# Side-chain swaps in a minibinder against a fungal methionine sulfoxide reductase

A tryptophan set in a loop marks this site on the target, a fungal peptide-methionine (R)-S-oxide reductase. Other loops and a helix complete the surface, which faces a 78-residue minibinder.

Target sequence: MTSYPVQKTPQEWQAILTPEQYRILRLKGTEPPGSGVYDKHYPSKGIYRCAGCDAPLYKASHKFSSGCGWPAYYDCIPGAVERHEDRSHGMVRTEIVCARCGGHLGHVFKGEGFPTPTDERHCVNSISLRFTEDEEEAGEGKKDEEGENKA

Starting binder: MELDDLLILEDDKEEIEDLTEEEKEIIEELAEFGAERGFKVTVNVIFDREDEDEELIAQLAFYRGKKFVFALRLRRKR

Predicted starting complex, target first:
């Protein structure tokens, strides 16, 4: 039994979530492939946050193109995501949830061989996320270098 | 209407073997009723134990076009 920093009753969640968000974040549903607003969304900066509790989950730089029909991330903001083993009848799926509120995000897969820095793909529902272009939270784009143009 | 054709997740194809024939028939009948009324219906197979006595085994989601309208949930008593 897990205790999350943000806890709400089902009624409280339903008061702030759309029916589709509730089905996915609280009842572990999955959006149809290719349907999500963030599926083909590749911003240069910004943060993907939990749509339920607004916790930062993924940076724009974590996102990559997997071709699977859902937003894919090879890493997350440290401590943002919690993992749970789902089922084991001949198959192991690892559920990922928001560590702050327990909201269902999707699943993480390993060993797929994508050309990314890790061996993981966080396969996440767009409905579970809200994107912001918050440069301060992205923390990366400070460049004031003169280009040394050699070629 | 075939249950395999309603699944969103490829991995769920292996999970449907854990459904009883009656459960498969119920899911397929509900999806057929939805299709007859103009819904696109999708299915997730879940098997989430809600407590010692009940398990959420599947959800049916009903769409008009790309708009989600409602879902039905199938549970199994243990």
């Amino acid at each position: 039994m897990t205790s999350y920093p943000v806890q709400k009753t089902p009624q409280e969640w339903q008061a702030i979530l759309t029916p589709e968000q509730y089905r996915i974040l609280r009842l572990k549903g999955t959006e149809p492939p290719g349907s999500g607003v963030y599926d083909k969304h590749y911003p240069s900066k910004g943060i993907y946050r939990c749509a339920g509790c607004d916790a930062p989950l993924y940076k724009a730089s974590h996102k990559f193109s997997s071709g699977c029909g859902w937003p894919a991330y090879y890493d997350c903001i440290p401590g943002a995501v919690e993992r749970h083993e789902d089922r084991s009848h001949g198959m192991v799926r690892t559920e990922i949830v928001c560590a702050r509120c327990g909201g269902h995000l999707g699943h993480v897969f390993k060993g797929e061989g994508f050309p990314t820095p890790t061996d993981e793909r966080h396969c996440v529902n767009s409905i579970s996320l809200r994107f912001t272009e918050d440069e301060e939270e992205a923390g990366e784009g400070k460049k004031d270098e003169e280009g040394e143009n050699k070629a | 209407m075939e249950l395999d054709d309603l699944l969103i997740l490829e991995d769920d194809k292996e999970e449907i073997e854990d459904l009883t024939e009656e459960e498969k028939e119920i899911i397929e009948e509900l999806a057929e009723f939805g299709a007859e009324r103009g819904f696109k219906v999708t299915v997730n197979v879940i098997f989430d134990r809600e407590d010692e006595d009940e398990e959420l085994i599947a959800q049916l989601a009903f769409y008009r076009g790309k708009k989600f309208v409602f879902a039905l949930r199938l549970r199994r008593k243990r």

Every structure and binding outcome here is computed, and none comes from an experiment.

At the start, the binder's strands cover target R23 and the loop around T30, while its first helix lies along target H89, M91 and R93. The loop before that helix rests on target W70. Each round modifies the parent, the best design so far, and swaps carry forward only if they improve on it.

## N44I and Y63N

Binding to the target under N44I and Y63N is predicted to be impaired. In the parent, N44 on strand 1 hydrogen-bonds to target R23 and the T30 backbone, while Y63 on strand 3 bonds to R23 and lies against target P32. The variant cannot be placed reliably. Isoleucine cannot make those side-chain bonds and asparagine lacks tyrosine's reach, so either swap could be responsible.

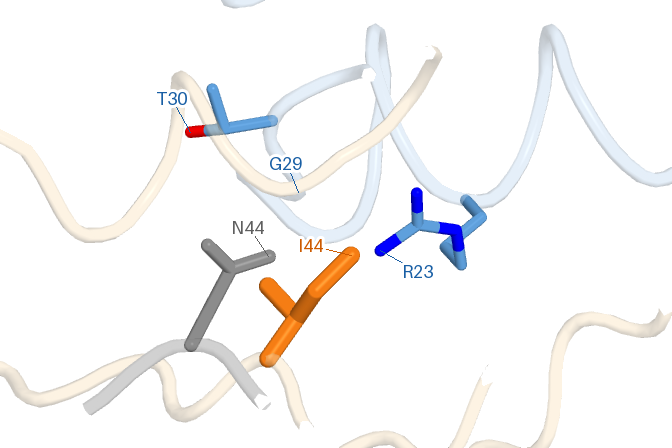
N44I is laid onto the parent's pose, with the old side chain gray, the new one orange and target R23, G29 and T30 blue. Dashes in these pictures mark polar contacts in a single prediction; the text follows the consensus of the predictions, so the two can differ.

## D11Q and F68R

The D11Q/F68R variant's affinity is estimated to be lower than the parent's. Binder D11 on helix 1 touches target M91 and R93, and F68 on strand 4 covers target P19, E20 and R23. No dependable pose emerges. Replacing a ring with a positive charge beside R23 is plausibly unfavorable, though D11Q may contribute.

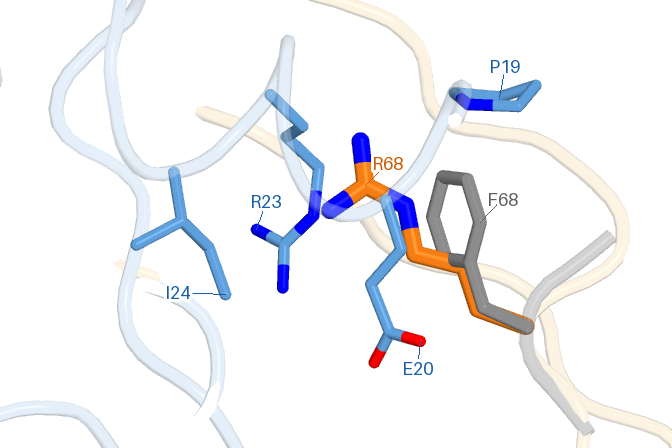
F68R is overlaid on the parent's pose beside target P19, E20, R23 and I24.

## D18S and A71L

Carrying D18S and A71L, the binder is expected to attach less firmly. The parent's D18 on helix 1 meets target H89, and its A71 on strand 4 sits against target R23. Leucine might crowd the arginine, or serine might fall short of the histidine, but the variant's placement is too uncertain to tell.

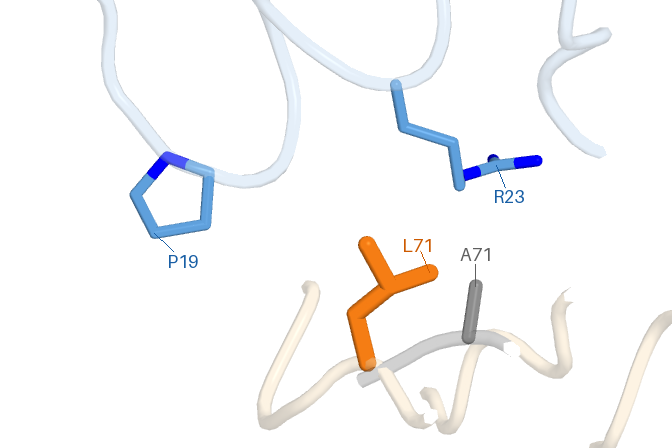
A71L is shown with target P19 and R23.

## Y63W

For Y63W, the computed result is a loss of binding relative to the parent. The tyrosine's hydrogen bond to target R23 and contact with P32 give way to an unresolved interface. Tryptophan is bulkier and has no hydroxyl, which suggests that being aromatic is not enough here.

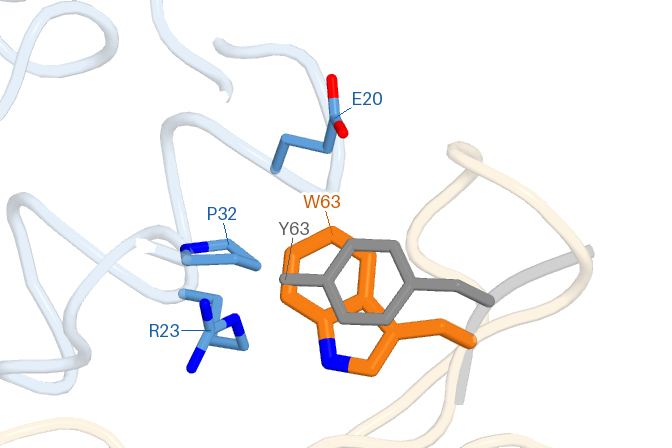
Y63W appears among target E20, R23 and P32.

## F47Y and Y63F

Applied together, F47Y and Y63F are predicted to be detrimental to binding. Binder F47 on strand 2 has no consistent target contact, whereas Y63F removes the hydroxyl available to target R23. That is the simpler explanation, but the swaps are not separated and the variant has no trustworthy pose.

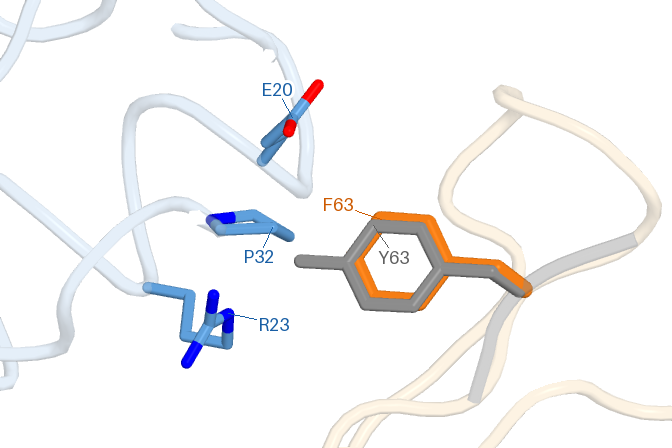
Y63F is superimposed on the parent's pose near target E20, R23 and P32.

## T42Y

The T42Y swap enhances predicted affinity and enters the parent. Threonine at this strand 1 position makes no lasting contact, while tyrosine reaches target P32. Aromatic rings pair well with proline, which probably explains the gain. Binder I8, N44 and I46 also pick up target E31, G29 and K28, respectively. Binder Y63 gives up its bond to R23 and now bonds to target E20.

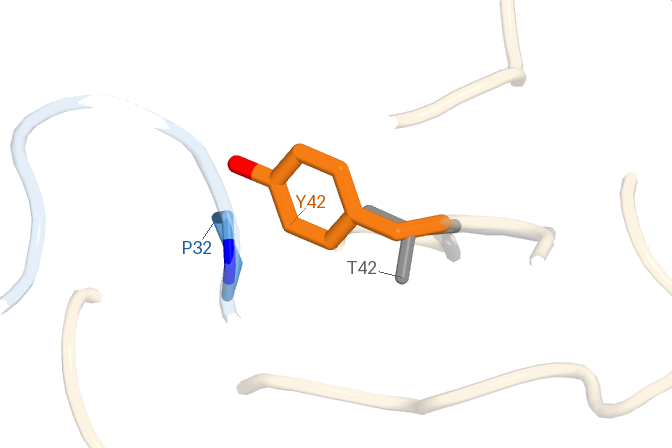
T42Y is shown next to target P32.

## N44G

Modelled binding under N44G is impaired. Asparagine bonds to target R23 and the T30 backbone and nestles against G29 and T30, and glycine keeps none of this. The binder shifts, bringing its K66 to target G34 and S35 and drawing its I8 off T30, E31 and P32. N44 appears to hold the strand in position.

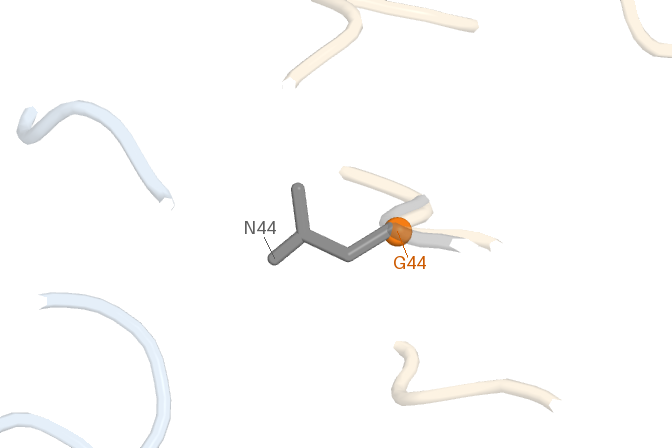
N44G is shown with the old binder laid onto the new pose and no target residue near enough to draw.

## E15I and N44R

The E15I/N44R variant's affinity is estimated to be far lower than the parent's. E15I removes a salt bridge from helix 1 to target R93, and N44R puts a long, positive side chain where a compact amide bonds to target R23. No reliable pose remains. Lost charge pairing, repulsion and crowding could all contribute.

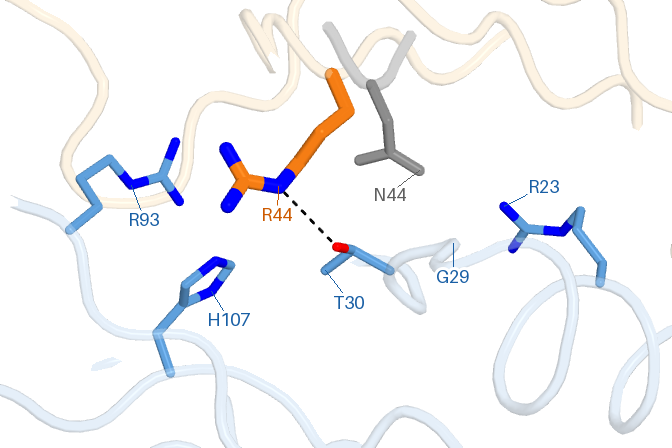
N44R is drawn with target R23, G29, T30, R93 and H107.

## D11G

With D11G, the binder is expected to hold the target less firmly. Aspartate rests against target M91 and R93, while glycine finds no stable partner. The pose moves, and binder I8 again leaves target T30, E31 and P32. Besides removing a contact, glycine may loosen helix 1.

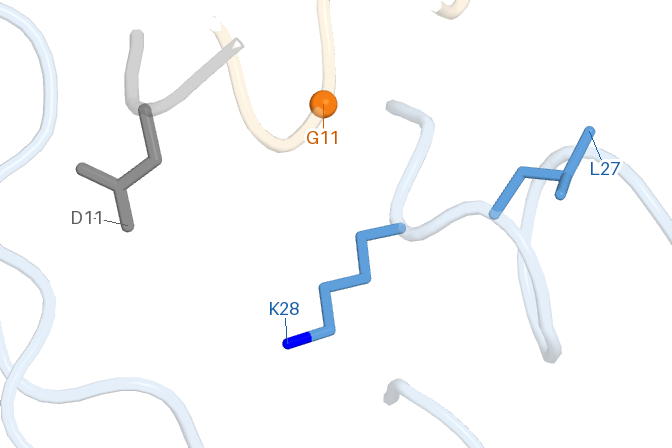
D11G is shown with the old binder laid onto the new pose, alongside target L27 and K28.

## I8S and N44Q

For I8S with N44Q, the prediction is a loss relative to the parent. Binder I8 spreads over target T30, E31, P32 and W70, whereas serine only grazes P33 and W70. Binder Q44 bonds to target T30 and the K28 backbone but lacks asparagine's bond to R23. Elsewhere, binder Y63 gains packing against E20 and I46 loses K28. The new bonds apparently do not repay the losses.

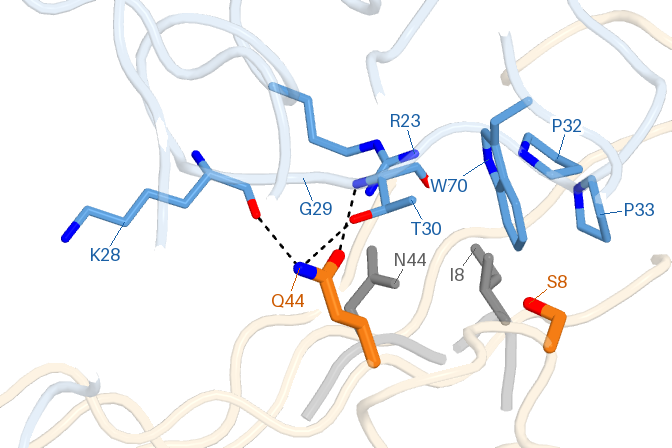
N44Q and I8S appear with target R23, K28, G29, T30, P32, P33 and W70.

## L56F and Y63F

In this binder, L56F and Y63F are predicted to be severely detrimental. L56 on strand 3 only brushes target L27, while Y63 bonds to target E20 and touches P32. The variant's interface is unresolved. Losing the hydroxyl again accompanies a setback, though added bulk at binder position 56 may also matter.

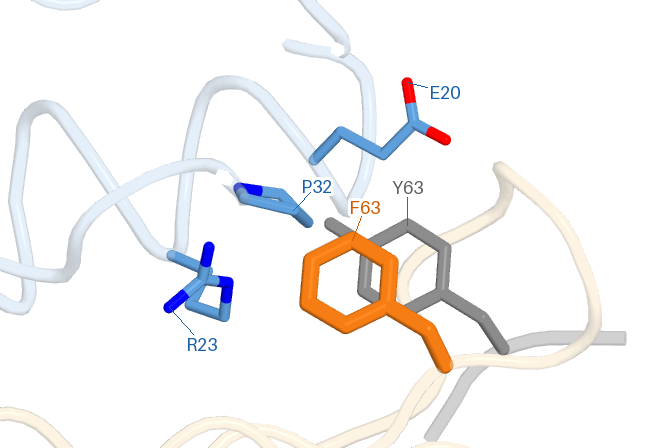
Y63F is drawn beside target E20, R23 and P32.

## I8L and Q59R

The I8L and Q59R swaps sharply reduce computed affinity. Binder Q59 on strand 3 lies against target R23 and bonds to the L27 backbone, so an arginine there could repel R23. I8L also reshapes the side chain facing target W70. Their shares are unknown, and no credible pose is found.

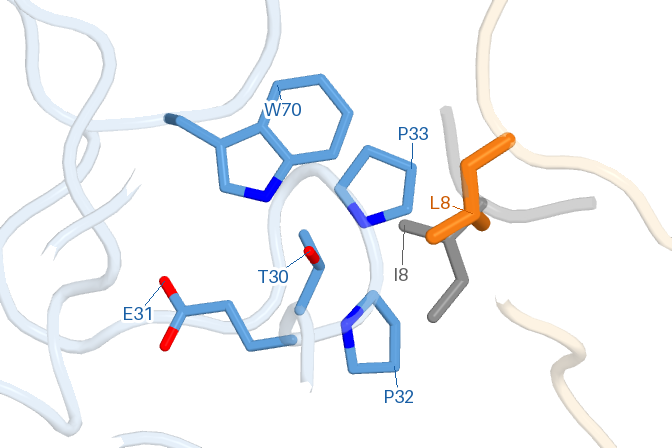
I8L is laid onto the parent's pose by target T30, E31, P32, P33 and W70.

## E15D and Q59E

Binding under E15D and Q59E is predicted to be impaired. The shorter D15 loses the salt bridge to target R93. E59 forms one with target R23 but drops the L27 backbone bond. Binder Y63 regains its bond to R23, while N44 loses its own, along with its packing against target G29 and T30. A new salt bridge seems not to offset this disruption.

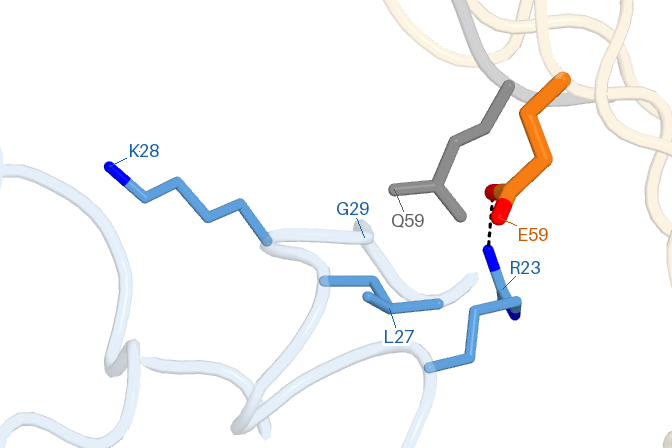
Q59E is shown with target R23, L27, K28 and G29.

## L9P and D18L

The L9P/D18L variant's affinity is estimated to exceed the parent's, and both swaps carry forward. Their partners are unchanged: target T30 and W70 for P9, and H89 for L18. Proline may stiffen the loop, and leucine may suit both the helix and the histidine ring. Binder D11 gains target F109, while binder E15 adds packing and V45 a backbone hydrogen bond to R93. Binder I8 leaves T30, E31 and P32 here too, so those contacts appear dispensable.

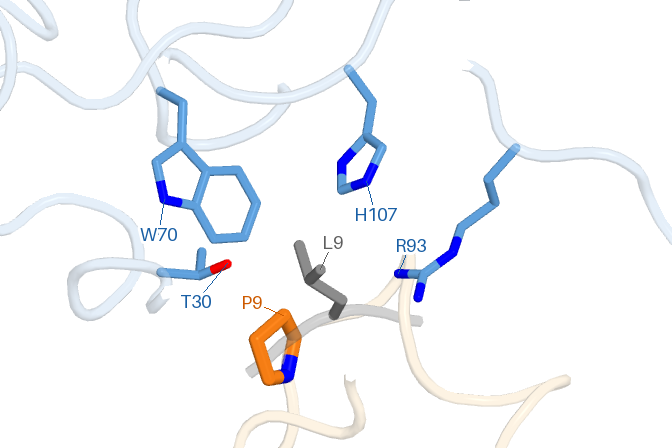
L9P appears with target T30, W70, R93 and H107.

## I46V and F47L

Carrying I46V and F47L, the binder is expected to attach less firmly. Position 46 still touches target K28, and position 47 still skims target D86. Binder P9 loses target T30, but otherwise the contacts explain little.

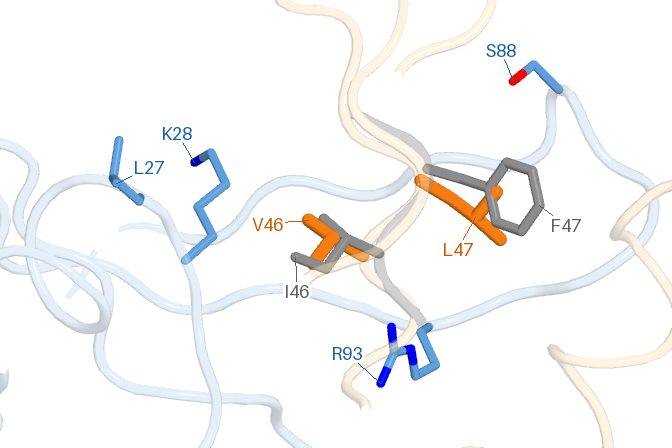
I46V and F47L are drawn with target L27, K28, S88 and R93.

## D12Q and V45I

For D12Q with V45I, the computed result is a gain over the parent, and both are kept. On helix 1, Q12 trades a salt bridge with target R93 for packing against it and a hydrogen bond to target T30. On strand 1, I45 retains the backbone bond to R93. Binder N44 loses packing against G29, as do Q59 and A71 against R23. Linking two target loops may be the benefit, but neither swap is tested alone.

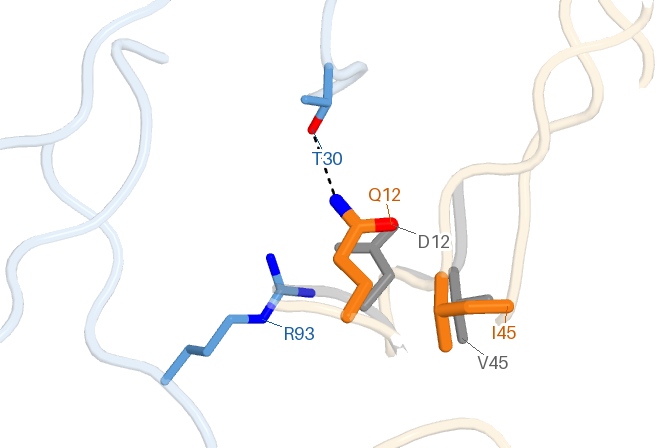
D12Q and V45I are shown with target T30 and R93.

## T42Y, L9P, D18L, D12Q and V45I combined

The best design carries these swaps and is predicted to bind far better than the start, with a confidently modelled interface.

Final binder: MELDDLLIPEDQKEEIELLTEEEKEIIEELAEFGAERGFKVYVNIIFDREDEDEELIAQLAFYRGKKFVFALRLRRKR

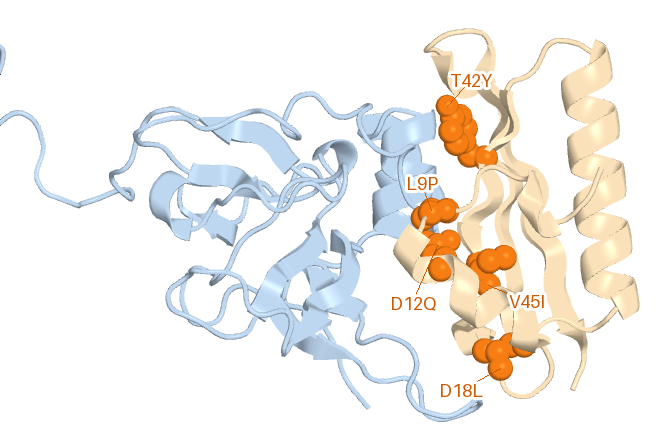
The whole final complex shows the target in pale blue, the binder in pale orange and the side chains changed from the start as orange spheres.

## What the target wants

Around target R23, the predictions favor neutral hydrogen-bonding side chains. Binder N44 and Q59 both engage the arginine and the nearby target backbone, while A61 and F68 flank it. Target P32 is best served by tyrosines at binder positions 42 and 63, the latter also bonding to target E20. Binder I46 and the acidic D48 hold target K28.

At target R93, the favored arrangement is a full-length glutamate at binder position 15, glutamine at 12 and a backbone bond from 45. Binder P9 against W70, D11 against F109 and L18 against H89 extend the interface.

The predictions disfavor glycine at binder positions 11 and 44 and tryptophan at 63. Less certainly, because the evidence comes from paired swaps, they also argue against placing arginines near target R23, removing the Y63 hydroxyl, or shortening the side chains at binder positions 8, 15, 46 and 47.